Engineer: A phenylalanine on one of the target's helices offers its ring at the site we want to cover. The target is gamma-glutamylcyclotransferase from Microbacterium: MSTTADQLLFSYGALLGDDLRRLTFGRIIATEAAVLTGYTVDYVEVEDTRFGELTGLASHPMLRRTGNSHDKVVGELLLLTEQELDAADQFEMSLFRRGTVTLDSGREAWAYFSSR

The starting design is a 76-residue helical minibinder: MTQDEAVSRMFEILRRLLAIAEASRRYSEEERREIERNLEEFERVLREFLAMENPDRQALRDVWEGYLFVMRKLRR

A model of the two together, with the target as the first chain:
């Protein structure tokens, strides 16, 4: 019954809408605005799909560290259970690329990366 | 049909597909036909949405990401 939502995830280019979050996690998740400095968003190509040509969307957003103080990513924080974090890993398609970041607020959170 | 109704319809279809994927690892012939019927309906609604004036780009991105997620679940 009790699920401990103690996993903080920084979401920046996917998992943005309530409908998508409900689909992915099974619930609407309250969010909090956040900013991450020293990173940018890359779009990585995904495998061609049944409707990919129709939408013109063949890429998925991923975080890349730049180290430049001018690069900022605006996003949202999601407080998730471990099971929900596993669902996010499946959504993001890149399990070996989840790591931690320190947000501008000083808080640590999980994020998905395009590279180390 | 409005943009909001089209988006809601597409997410409803995705939820139906996800339920099938979560209930089975192997699909009966009947389940495969149900999956295909839902994908055909999804395509029809998607085409209608894209033909509307100024389709909401963020909504399209969200629907697309949801579709990718569901397809990964269906193919696992």
């Amino acid at each position: 019954m009790s699920t401990t939502a103690d996993q903080l995830l920084f979401s920046y280019g996917a998992l943005l809408g309530d409908d998508l979050r409900r689909l992915t996690f099974g619930r609407i998740i309250a969010t909090e605005a956040a900013v991450l400095t020293g990173y940018t968003v890359d779009y990585v190509e995904v495998e061609d799909t049944r409707f990919g040509e129709l939408t013109g969307l063949a890429s998925h957003p991923m975080l890349r560290r730049t180290g430049n103080s001018h690069d900022k990513v605006v996003g949202e924080l999601l407080l998730l259970t471990e099971q929900e974090l596993d669902a996010a890993d499946q959504f993001e398609m890149s399990l070996f690329r989840r790591g931690t970041v320190t947000l501008d607020s000083g808080r640590e959170a999980w994020a998905y990366f395009s590279s180390r | 049909m409005t943009q909001d109704e089209a988006v809601s319809r597409m997410f409803e279809i995705l939820r139906r597909l996800l339920a099938i994927a979560e209930a089975s690892r192997r699909y009966s012939e009947e389940e495969r036909r149900e999956i295909e019927r839902n994908l055909e309906e999804f395509e029809r609604v998607l085409r209608e949405f894209l033909a509307m004036e100024n389709p909401d780009r963020q909504a399209l991105r969200d629907v697309w990401e949801g579709y990718l997620f569901v397809m990964r679940k269906l193919r696992r």

What does W64K do in the binder's third helix?

Analyst: Every structure and every shift in binding here is computed, not measured. W64K leaves predicted binding about level, so the starting design remains the parent, the one each new variant builds on. Binder Trp64 lies against target Phe51, Gly52, Thr55 and Leu57 and hydrogen-bonds to the Leu57 backbone. Lysine keeps Phe51 and Leu57 and bonds to the target's Ser59 backbone instead, which may compensate.

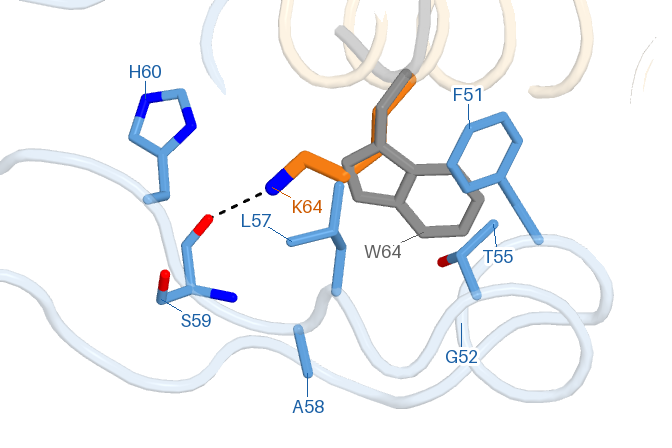
W64K beside target Phe51, Leu57 and Ser59, with the old side chain gray, the new one orange and target residues blue. In every panel, a dashed line is a polar contact in that particular model; the text goes by what most predictions agree on, which may be fewer bonds.

Engineer: What about F11A+L39M+L46Y, across the first two helices?

Analyst: Computed binding goes down sharply, with no reliable placement of the binder. In the parent, Phe11 covers target Asp19, Leu20 and Leu23, while binder Leu46 meets target Phe51, Leu54 and Thr55. Binder Leu39 is peripheral. Alanine may leave a hollow and tyrosine may crowd its neighbors, but the effects cannot be separated.

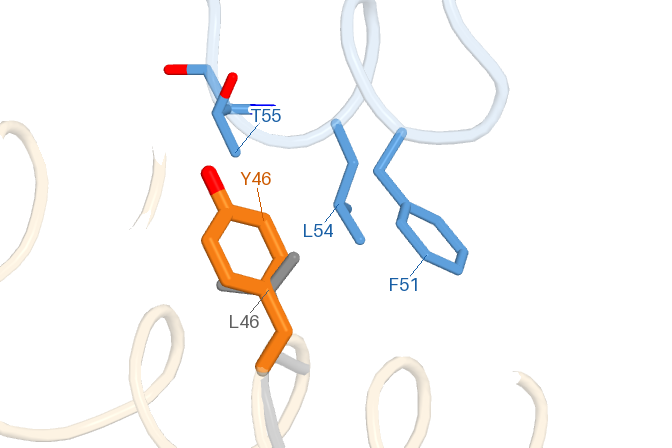
L46Y overlaid on the parent's pose, near target Phe51, Leu54 and Thr55.

Engineer: And L60Q+Y67K+L68M, in the third helix?

Analyst: The predicted effect is strongly negative, and the binding arrangement becomes uncertain. The parent's Leu60 rests on target Thr55 and Leu57, its Tyr67 meets Phe51, and its Leu68 grazes Val46 and Thr49. Polar replacements plausibly suit this greasy patch poorly, though no single substitution can be blamed.

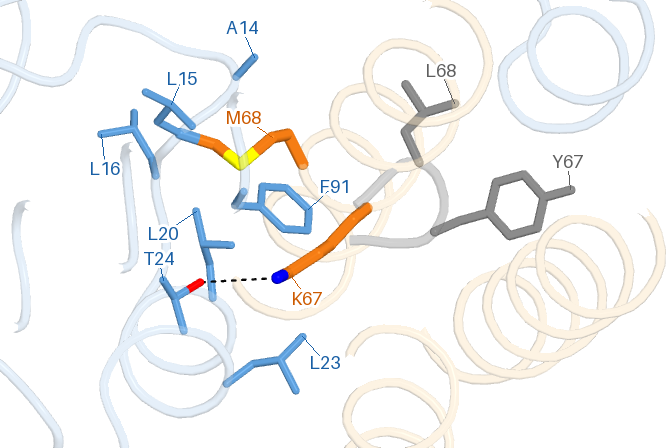
Y67K+L68M with target Leu20, Leu23 and Phe91.

Engineer: How does E65Q fare?

Analyst: Computed binding holds steady, and the parent stays. Binder Glu65 touches target Leu20 and Phe91 and hydrogen-bonds to His60. Glutamine loses that bond but adds contact with target Ala14, apparently an even trade.

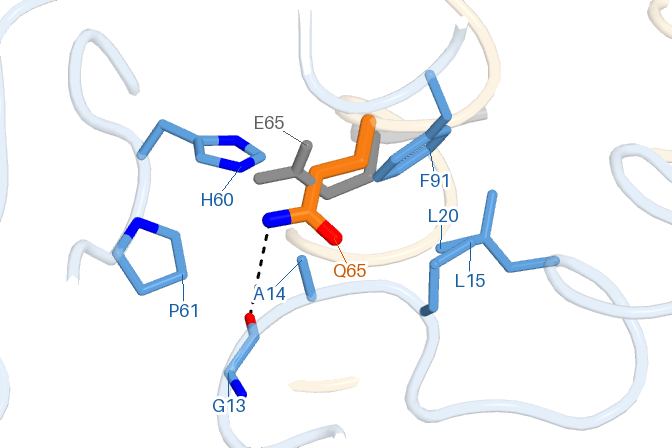
E65Q among target Ala14, Leu20, His60 and Phe91.

Engineer: What happens with F69T, a turn along that helix?

Analyst: Predicted binding falls steeply. Binder Phe69 sits among target Leu23, Thr24, Gln90 and Phe91, whereas the variant has no dependable fit. Threonine is probably too small and polar to replace the ring.

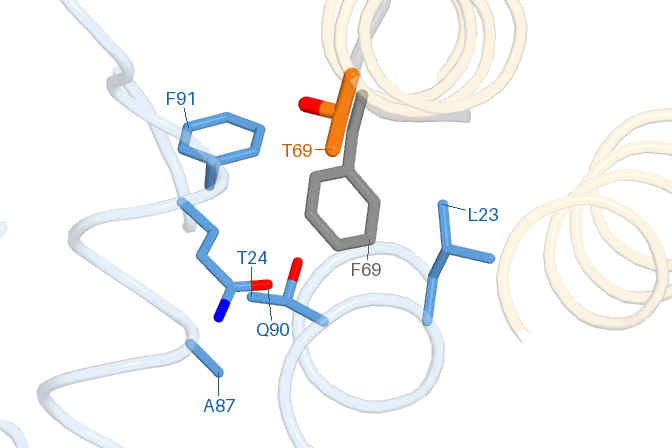
F69T with target Leu23, Thr24, Gln90 and Phe91.

Engineer: And E43F, in the second helix?

Analyst: Computed binding goes up, and this variant becomes the parent. Binder Glu43 leans only on target Phe51, while phenylalanine reaches Arg50 and Leu54 too. A ring likely covers this largely nonpolar surface better than a carboxylate, which prefers water.

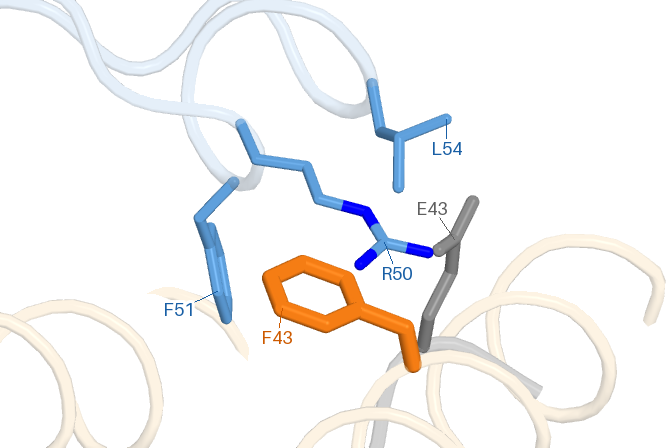
E43F beside target Arg50, Phe51 and Leu54.

Engineer: What does L14Q+F69V+R72Q do?

Analyst: It has a large negative predicted effect, leaving no trustworthy arrangement. The parent's Leu14 touches target Leu23, its Phe69 lies between Leu23 and Phe91, and its Arg72 meets Met93. Losing the ring would fit the F69T result, but the other substitutions may contribute.

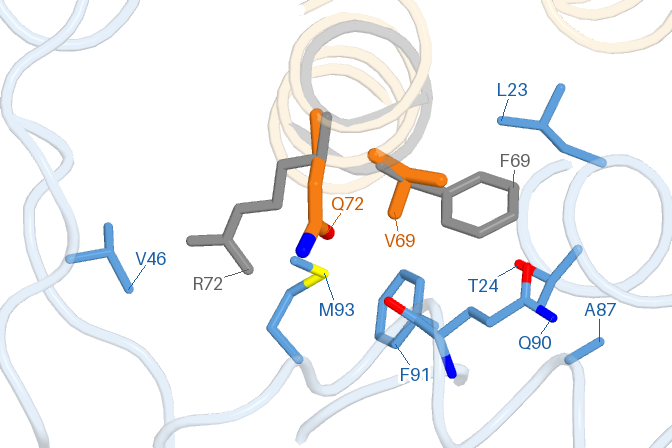
F69V+R72Q overlaid on the parent's pose, near target Leu23, Phe91 and Met93.

Engineer: How about R15D, in the first helix?

Analyst: Computed binding drops a long way, and the binder's position is unresolved. Its Arg15 only brushes target Leu23 in the parent, and in the starting design sits near the similarly charged target Arg22. An acid might seem welcome there, so the contacts don't explain the loss.

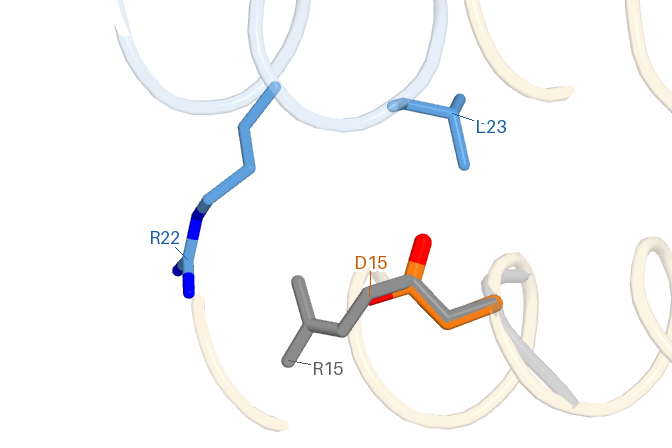
R15D overlaid on the parent's pose, beside target Arg22 and Leu23.

Engineer: And F69E?

Analyst: The predicted effect is heavily negative, with no credible placement. Glutamate would put a charge where the binder's ring meets target Leu23 and Phe91. Together with threonine, it suggests that this spot needs nonpolar bulk.

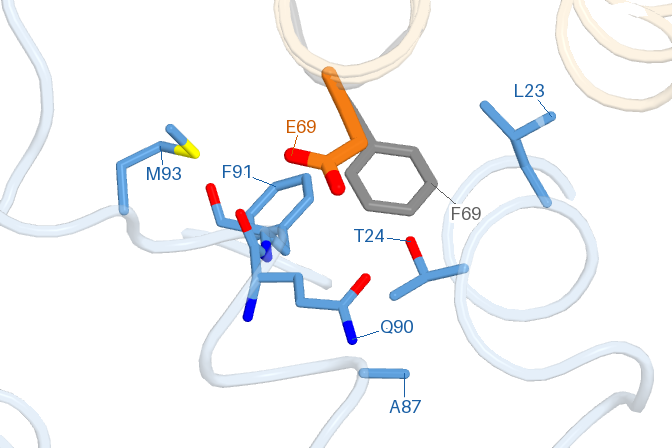
F69E overlaid on the parent's pose, among target Leu23, Thr24, Gln90 and Phe91.

Engineer: What comes of L46I+D62E+E65K?

Analyst: Computed binding goes far down, although the binder still docks. Its Ile46 keeps target Phe51 but swaps Thr55 for Leu54. Its Glu62 hydrogen-bonds to the backbone of target Gly17, which aspartate only skims. Its Lys65 gives up the bond to target His60 for one to the Gly13 backbone. Charge reversal may be the cost, but it isn't isolated. New hydrogen bonds evidently guarantee nothing.

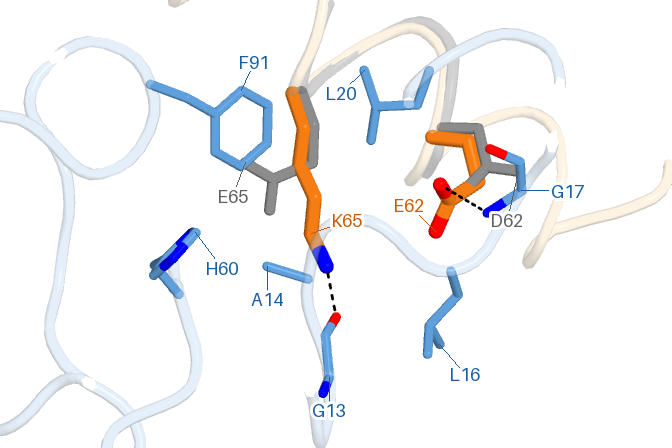
D62E+E65K near target Gly13, Gly17, His60 and Phe91.

Engineer: What about R15K?

Analyst: Predicted binding goes down sharply, and no clear docking emerges. Lysine keeps the charge, so charge alone seems insufficient at binder position 15. Arginine's light touch on target Leu23 doesn't reveal why.

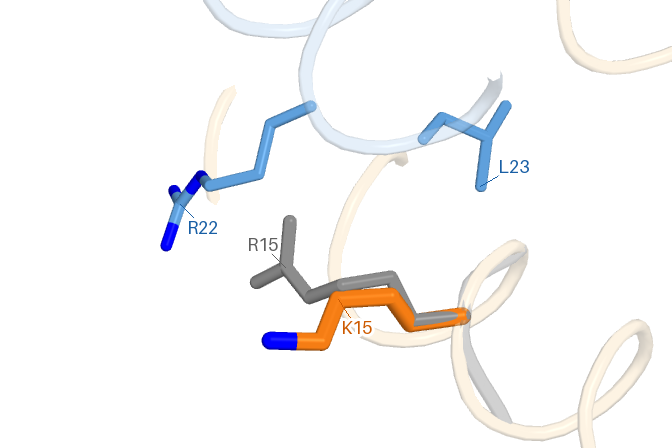
R15K overlaid on the parent's pose, beside target Arg22 and Leu23.

Engineer: And L18K, in the same helix?

Analyst: The predicted effect is positive, so L18K joins E43F in the parent. Binder Leu18 simply rests against target Leu23, whereas lysine hydrogen-bonds to that residue's backbone. Its long chain probably brings the amine within reach of an available carbonyl.

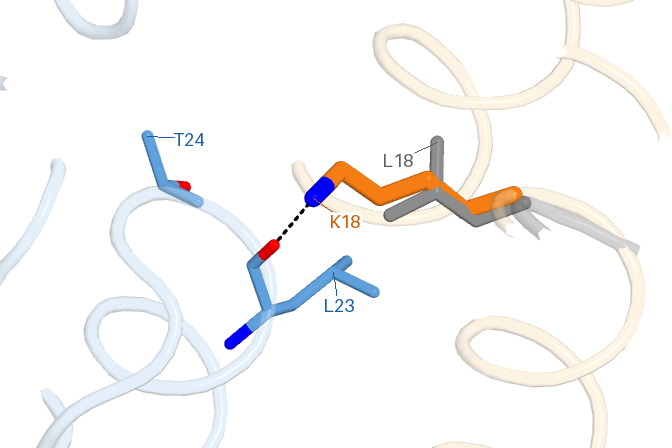
L18K beside target Leu23 and Thr24.

Engineer: What does R61F do in the third helix?

Analyst: Computed binding hardly moves, and the substitution isn't kept. Binder Arg61's hydrogen bond to the target's Ser59 backbone gives way to a ring against Pro61. Binder Glu65 gains contacts with target Ala14 and Leu15, while binder Arg72 loses target Met93. These changes may cancel.

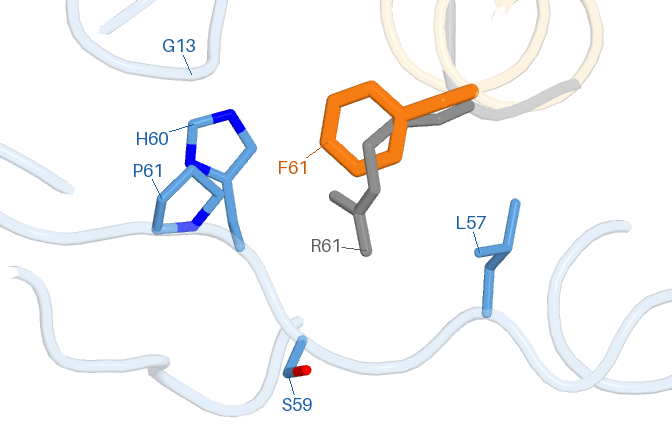
R61F near target Ser59, His60 and Pro61.

Engineer: How does W64F fare?

Analyst: Computed binding rises, making this the new parent. Binder Trp64 by now touches target Val46, Phe51, Leu57, Ala58 and Ser59, and phenylalanine keeps just Phe51 and Leu57. Elsewhere, the binder's Glu65 gains target Ala14, its Tyr67 gains Thr49, and its Arg75 forms a salt bridge with Glu47. A smaller ring may let the helix settle while offering a nonpolar face that lysine lacks.

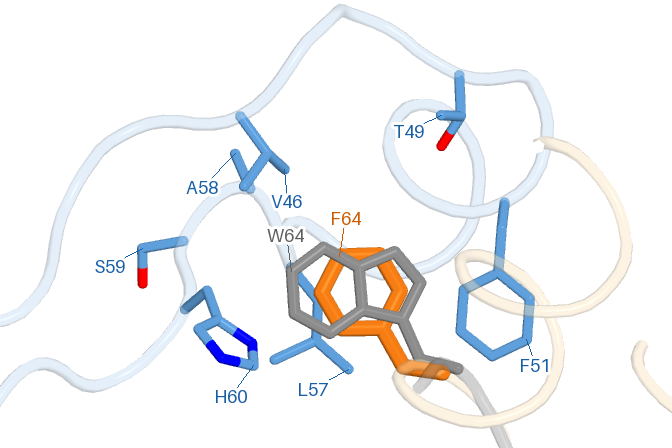
W64F among target Val46, Phe51, Leu57 and Ser59.

Engineer: And R25P+D62N+L68N?

Analyst: The predicted effect is positive, and all three carry forward. Binder position 25, in a loop, has no lasting target contact either way. The binder's Asn62 skims target Leu16, Gly17 and Leu20, and its Asn68 skims Thr49, much like their predecessors. Binder Lys18 adds packing against target Leu23, while the Arg75 salt bridge disappears. Proline might stiffen the loop, but the contacts offer no clear explanation.

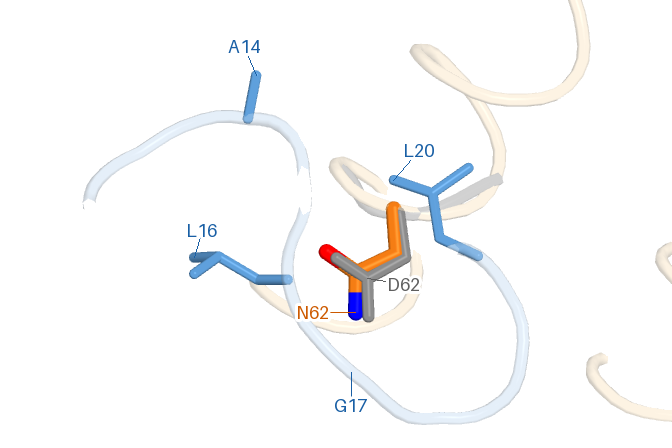
D62N near target Leu16, Gly17 and Leu20.

Engineer: What happens with K18L?

Analyst: Computed binding goes down, so lysine stays. Leucine still touches target Leu23 but cannot make the hydrogen bond to its backbone. Binder Phe69 also loses target Thr24, and new contacts from binder positions 61, 64 and 67 apparently don't compensate. This reversal supports the idea that lysine's bond matters.

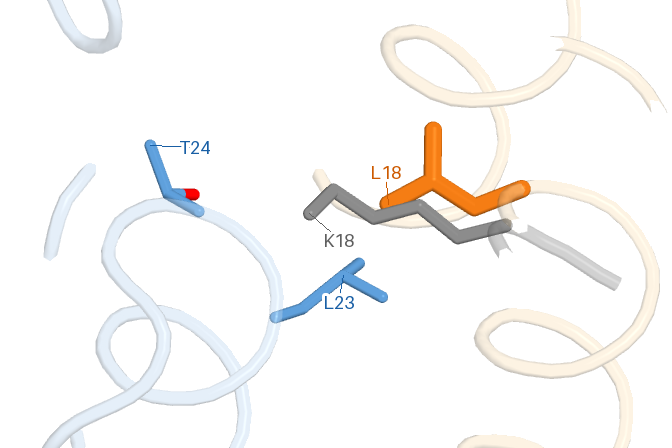
K18L beside target Leu23 and Thr24.

Engineer: Which design comes out best overall?

Analyst: The one carrying L18K+R25P+E43F+D62N+W64F+L68N. Its predicted binding is far above the starting design's, and its interface is modelled with confidence: MTQDEAVSRMFEILRRLKAIAEASPRYSEEERREIERNLEEFFRVLREFLAMENPDRQALRNVFEGYNFVMRKLRR

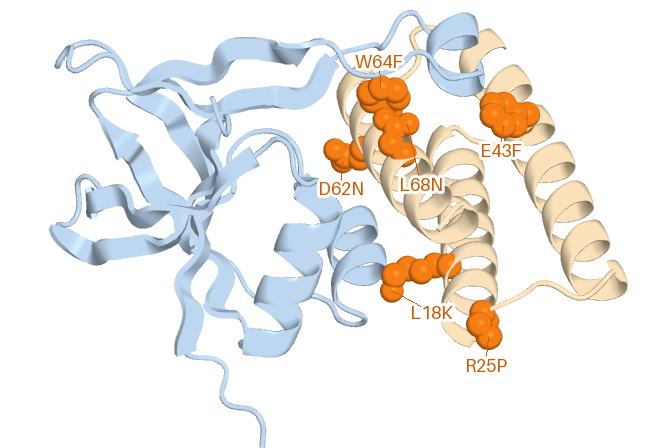
The whole final complex, with the target pale blue, the binder pale orange and side chains that differ from the start as orange spheres.

Engineer: So what does this target want from a binder?

Analyst: The predictions favor covering two nonpolar patches. Around target Phe51, Leu54 and Leu57, they prefer phenylalanine at binder positions 43 and 64, alongside the binder's Phe42, Leu46, Leu60 and Tyr67. Around target Leu23 and Phe91, they favor the large ring of binder Phe69, with the binder's Phe11 and Leu14 also covering Leu23.

Among the binder's polar residues, they favor Lys18 reaching the target backbone, and Arg15 for reasons that remain unclear. Position 61 tolerates phenylalanine, and position 65 tolerates glutamine. They argue against small or charged side chains at 69 and against replacing Arg15, even with lysine. More tentatively, since these changes come only in combinations, they disfavor lysine at 65 and stripping nonpolar side chains from either patch.